User: The target is a PucR family transcriptional regulator ligand-binding domain-containing protein from Actinomycetes.

Target sequence: MVSAVGVPLRWLTRQQDLRLRVLAGRGSLDRDVVWAHSIELTDPARWLNGGELVLTTGLRLAPDPAACQDYVARLTKAEVTAIGFGIGLSHEQVPEPLVEAAEEAGLPLLEVPLPTPFLAVTRAVMERLAQLQYEGLAQASRIQPRMTRAALHGGAQAVVRELAVSTRTSVVLL

Starting binder: HSEEEEEEEEEEIEEMEDLVRLLADLIFSLASQAYEEARRGGSRRRIARLLRRIRMYAKAAAFYLAQIAEKRARRS

Every structure and binding outcome here comes from prediction, with nothing measured.

The first candidate is E36Q, in the binder's first helix, where Glu36 has no steady contact with the target. What happens?

Advisor: It ranks about level with the start. Gln36 makes no lasting contact either, so the charge here seems to matter little. The change is not kept.

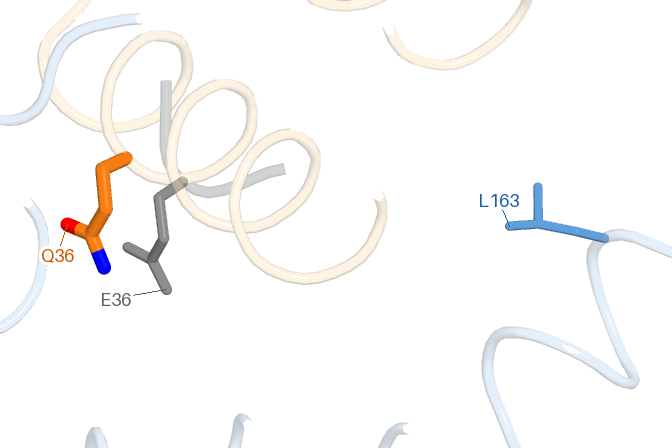
E36Q near the target's Leu163, with the old side chain gray, the new one orange and target residues blue. Each close-up shows one of several predicted models, with close polar atoms joined by dashes; the discussion ignores those that don't recur across predictions.

User: What about L22I with E37L, both in the first helix? Leu22 packs against the target's Met126, while Glu37 has no regular partner.

Advisor: The pair ranks higher and becomes the parent sequence. Ile22 keeps Met126 and also reaches the target's Glu127. Leu37 stays clear, and the binder's Arg46 loses a backbone hydrogen bond to the target's Val2. Isoleucine's branched shape may fit this helical surface better, though the two changes are not separated.

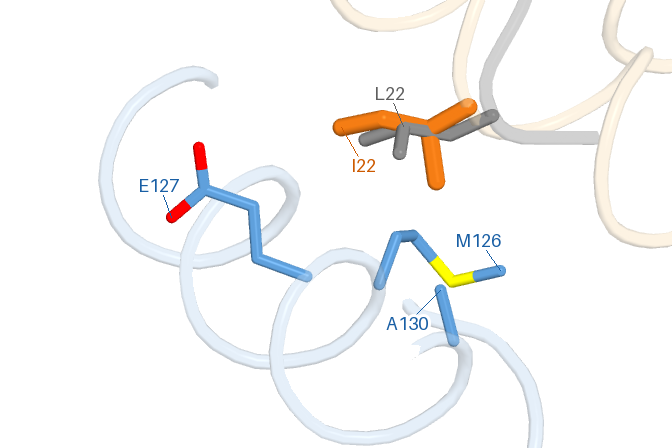
L22I with the target's Met126, Glu127 and Ala130.

User: Next come D18G and F63I. Asp18 forms a salt bridge with the target's Arg123, and Phe63, in the second helix, rests on the target's His37.

Advisor: The score hardly distinguishes this from the parent sequence, which stays. Gly18 gives up the salt bridge, and Ile63 meets the target's Trp47 instead of His37. Either the old contacts are dispensable or the new one offsets their loss.

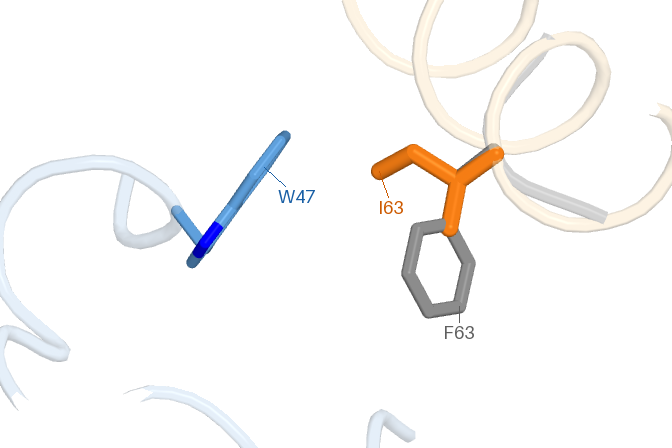
F63I and the target's Trp47, with the old binder overlaid on the new pose.

User: How does R52K fare? Arg52, in the second helix, has no stable hold on the target.

Advisor: It is predicted to be harmless, but brings no gain and is set aside. The pose shifts, and Lys52, still positive, lies against the target's Asn49 and hydrogen-bonds to its backbone. An exposed hydrogen bond may add little because it competes with water.

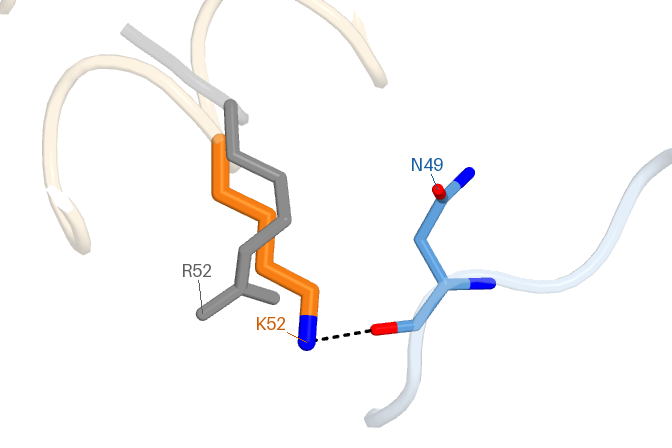
R52K beside the target's Asn49.

User: And S29L with S32I, in the first helix? Ser29 touches and hydrogen-bonds to the target's Gln133, while Ser32 has no steady contact.

Advisor: The modelled interaction gets stronger, and both changes enter the parent sequence. Leu29 lies across the target's Gln133, Tyr134 and Leu137, and Ile32 reaches its Ala151. The binder's Gln33 also gains a hydrogen bond to the backbone of the target's Ser3. The larger side chains probably bury nonpolar surface that the serines leave open, though their separate shares are unknown.

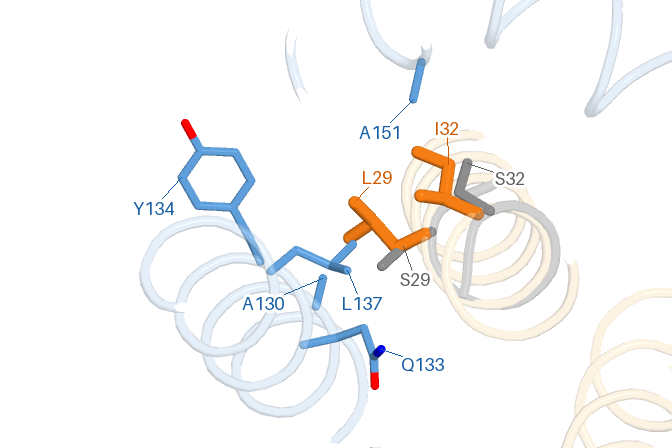
S29L and S32I with the target's Gln133, Tyr134, Leu137 and Ala151, the old binder overlaid on the new pose.

User: What does E10R do? Glu10 sits early in the first helix, without a target partner.

Advisor: The ranking holds steady, so Glu10 stays. Arg10 is also away from the target, which likely explains why reversing the charge is tolerated. Elsewhere, the binder's Ile32 picks up the target's Met147.

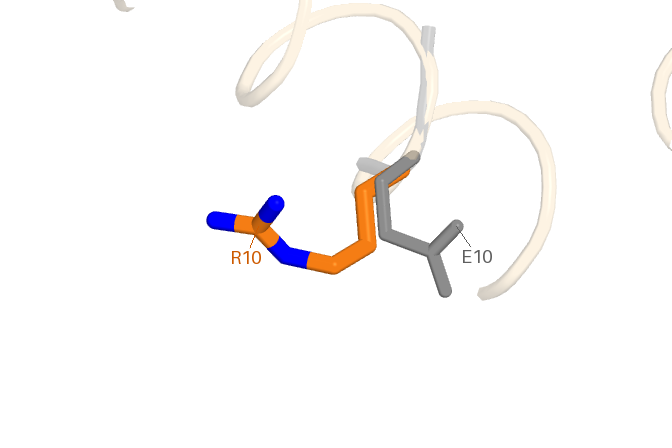
E10R, with no target residue close enough to draw.

User: Consider M56F and F63R, in the second helix. Met56 contacts the target's Val34, Trp35 and Asn49, and Phe63 contacts its His37.

Advisor: This candidate is neither superior nor inferior by the score, and is not adopted. Phe56 retains only Trp35, Arg63 finds no steady partner, and the binder's Leu30 gains the target's Gln133. An aromatic ring against Trp35 may stand in for methionine's wider reach, and the His37 contact again looks optional.

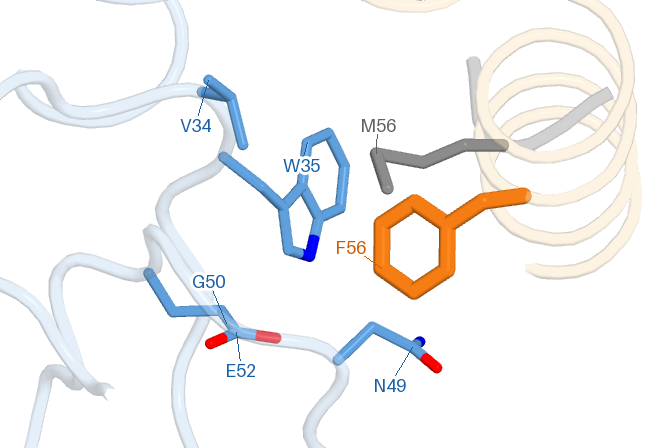
M56F with the target's Val34, Trp35 and Asn49.

User: What about A60S with F63L? Ala60, in the second helix, sits against the target's Trp35, and Phe63 against its His37.

Advisor: This one is predicted to bind more weakly, so the parent sequence stands. Ser60 still meets Trp35, but Leu63 has no lasting contact. The binder's Leu29 also loses the target's Leu137, and Gln33 loses its hydrogen bond to the target's Ser3. Since other replacements of Phe63 are tolerated, the added hydroxyl beside the tryptophan is the likelier cause, although it is not tested alone.

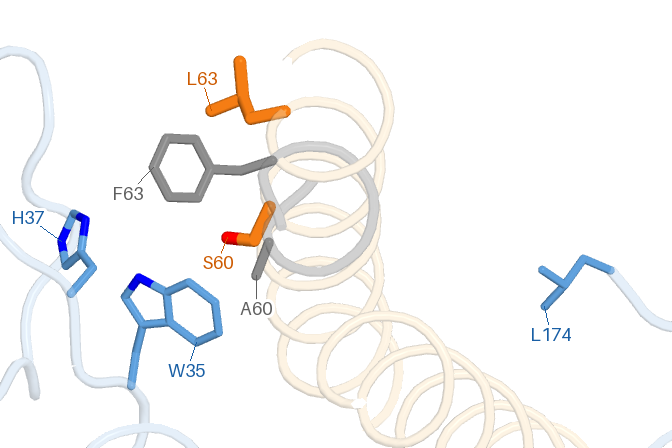
A60S and F63L with the target's Trp35 and His37.

User: The next candidate has F28G and L51E. Phe28, in the first helix, covers the target's Gly155, Ala156 and Val159. Leu51, in the second, has no regular target contact.

Advisor: It ranks alongside the parent sequence, and neither change is kept. Gly28 only grazes Val159, and Glu51 stays off the target. The binder's Leu19, Leu29 and Met56 each lose a contact, while Leu30 gains one. The contacts do not explain why so much lost packing costs so little.

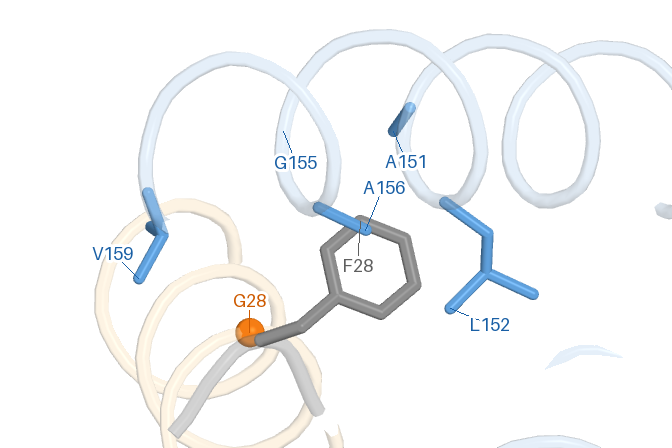
F28G with the target's Gly155, Ala156 and Val159.

User: And F28Y with A58M? Phe28 covers that same patch, while Ala58, in the second helix, has no target partner.

Advisor: The modelled interaction is essentially unchanged, and the parent sequence remains. Tyr28 keeps the target's Val159, which the binder's Ile27 now touches too, and Met58 makes no steady contact. With both glycine and tyrosine tolerated, position 28 appears undemanding.

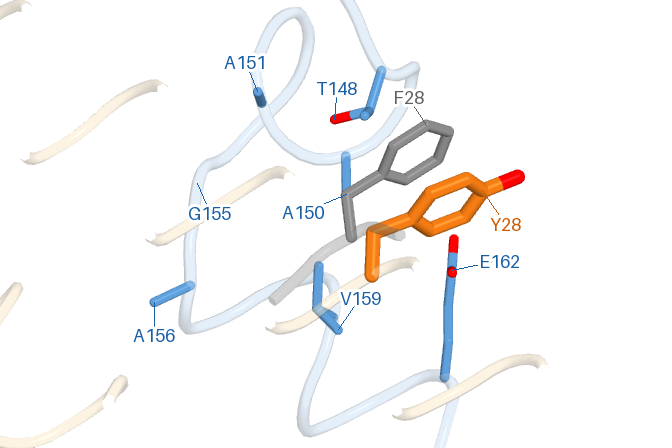
F28Y with the target's Gly155, Ala156 and Val159.

User: How about L26I alone? Leu26, midway along the first helix, lies against the target's Leu129 and Ala130.

Advisor: It is superior by the score and is carried forward. Ile26 holds both contacts and adds the target's Met126. The two side chains are equally large and both nonpolar, so shape is the likely reason: branching nearer the backbone seems to fit this hydrophobic stretch more closely.

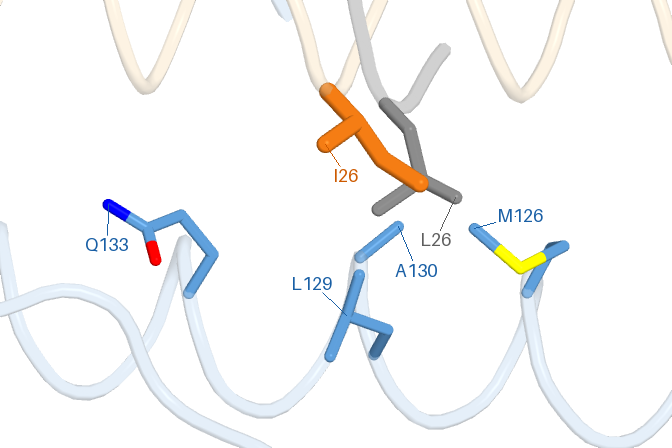
L26I with the target's Met126, Leu129 and Ala130.

User: What happens with R46L and R52K, in the second helix? Arg46 brushes the target's Met1 and Ser3, and Arg52 has no steady contact.

Advisor: Together they are predicted to be harmless, without earning a place in the parent sequence. Leu46 skims the target's Val2, Ser3 and Ala4, and Lys52 meets its Asn49, while the binder's Phe28 loses the target's Val159. The loop at the target's N-terminus probably offers either side chain at 46 little to grip.

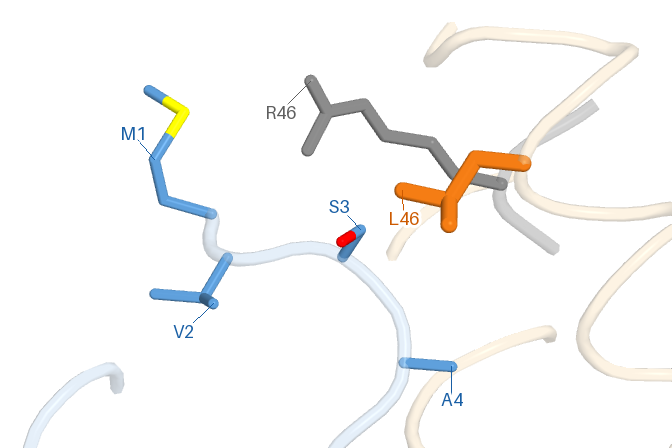
R46L beside the target's Met1, Val2, Ser3 and Ala4.

User: Then there are L29D and R40L, in the first helix. Leu29 contacts the target's Gln133, Tyr134 and Leu137. Arg40 lies against the target's Arg142, a like charge.

Advisor: The candidate ranks lower and is dropped. Asp29 keeps Gln133 and Leu137 but loses Tyr134, and Leu40 has no steady contact. The binder's Gln33 loses both its hydrogen bond to Gln133 and its contact with Leu137. Placing a carboxylate on a largely nonpolar patch plausibly costs more than relieving the repulsion gains, though neither change is isolated.

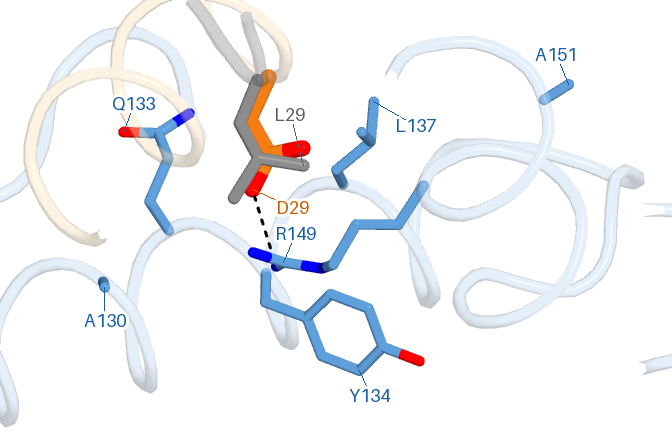
L29D with the target's Gln133, Tyr134 and Leu137.

User: What does R52K do by itself on the current parent sequence, where Arg52 still lacks a target partner?

Advisor: It makes no real difference to the ranking and is not kept. This time Lys52 has no lasting contact, so its link to the target's Asn49 seems unreliable. Elsewhere, the binder's Ile32 gains the target's Val159.

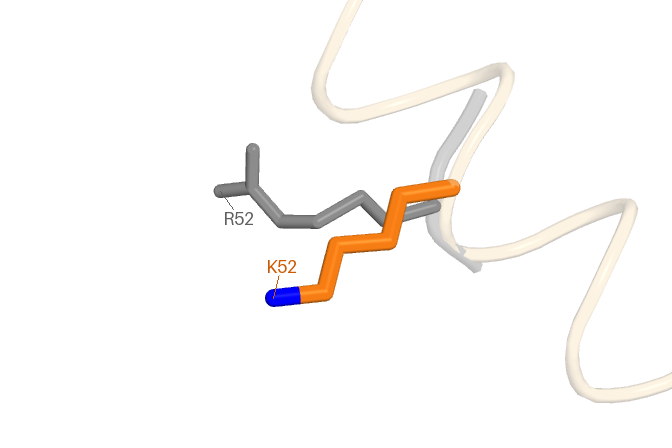
R52K, with no target residue near enough to show.

User: And R52K with A60G? Arg52 has no steady contact, and Ala60 sits against the target's Trp35.

Advisor: This pair is predicted to bind more tightly, and both changes are kept. Lys52 meets the target's Asn49, while Gly60 only brushes Trp35. The binder's Leu23 gains the target's Met126, and Ile32 its Val159. Because R52K alone is neutral on the same parent sequence, A60G probably drives the gain. Glycine usually destabilizes a helix, but removing the methyl group may let the binder settle around the bulky tryptophan. That also fits the lower rank of the candidate with the larger Ser60.

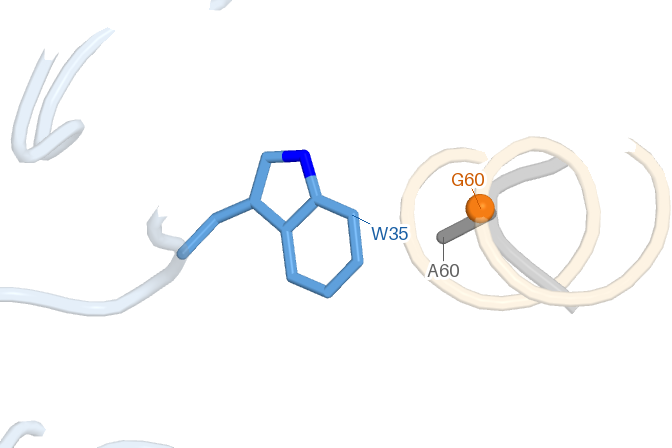
A60G beside the target's Trp35.

User: Which design is best overall, and what does this target want from a binder?

Advisor: The best carries L22I, L26I, S29L, S32I, E37L, R52K and A60G. It ranks far higher than the start, and its interface is predicted with confidence.

Final binder: HSEEEEEEEEEEIEEMEDLVRILADIIFLLAIQAYELARRGGSRRRIARLLKRIRMYAKGAAFYLAQIAEKRARRS

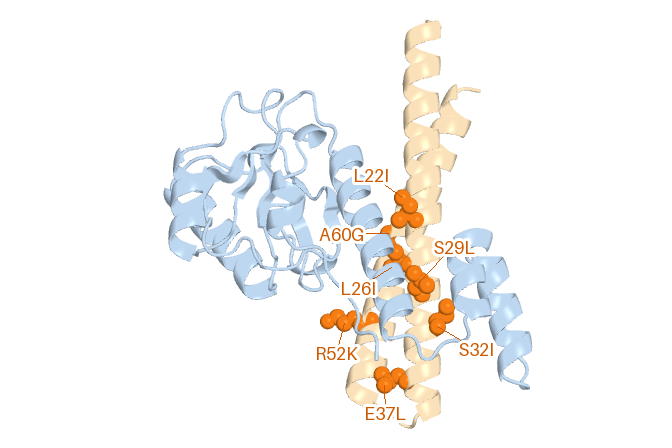
The whole final complex, with the target pale blue, the binder pale orange and side chains that differ from the start as orange spheres.

The predictions favor a hydrophobic stripe along the binder's first helix. Leu19, Ile22, Leu23 and Ile26 surround the target's Met126, with the clearest evidence for isoleucine at 26. Further along, they favor sizeable nonpolar side chains: Leu29 on the target's Gln133, Tyr134 and Leu137, and Ile32 on its Met147 and Val159. The binder's Glu15 and Asp18 form salt bridges with the target's Arg123, although Asp18 appears dispensable.

On the second helix, Met56 and Tyr57 cover the target's Val34 and Trp35, while Arg53 and Tyr57 hydrogen-bond to the target's backbone. Arg53 and Tyr57 are never varied, so their importance rests on the structure alone. Position 60 seems to suit the smallest side chain, and binder positions 10, 28, 36, 46 and 52 look permissive. The predictions argue against a negative charge at 29 and a larger, polar side chain at 60, though each warning comes from a candidate with two changes.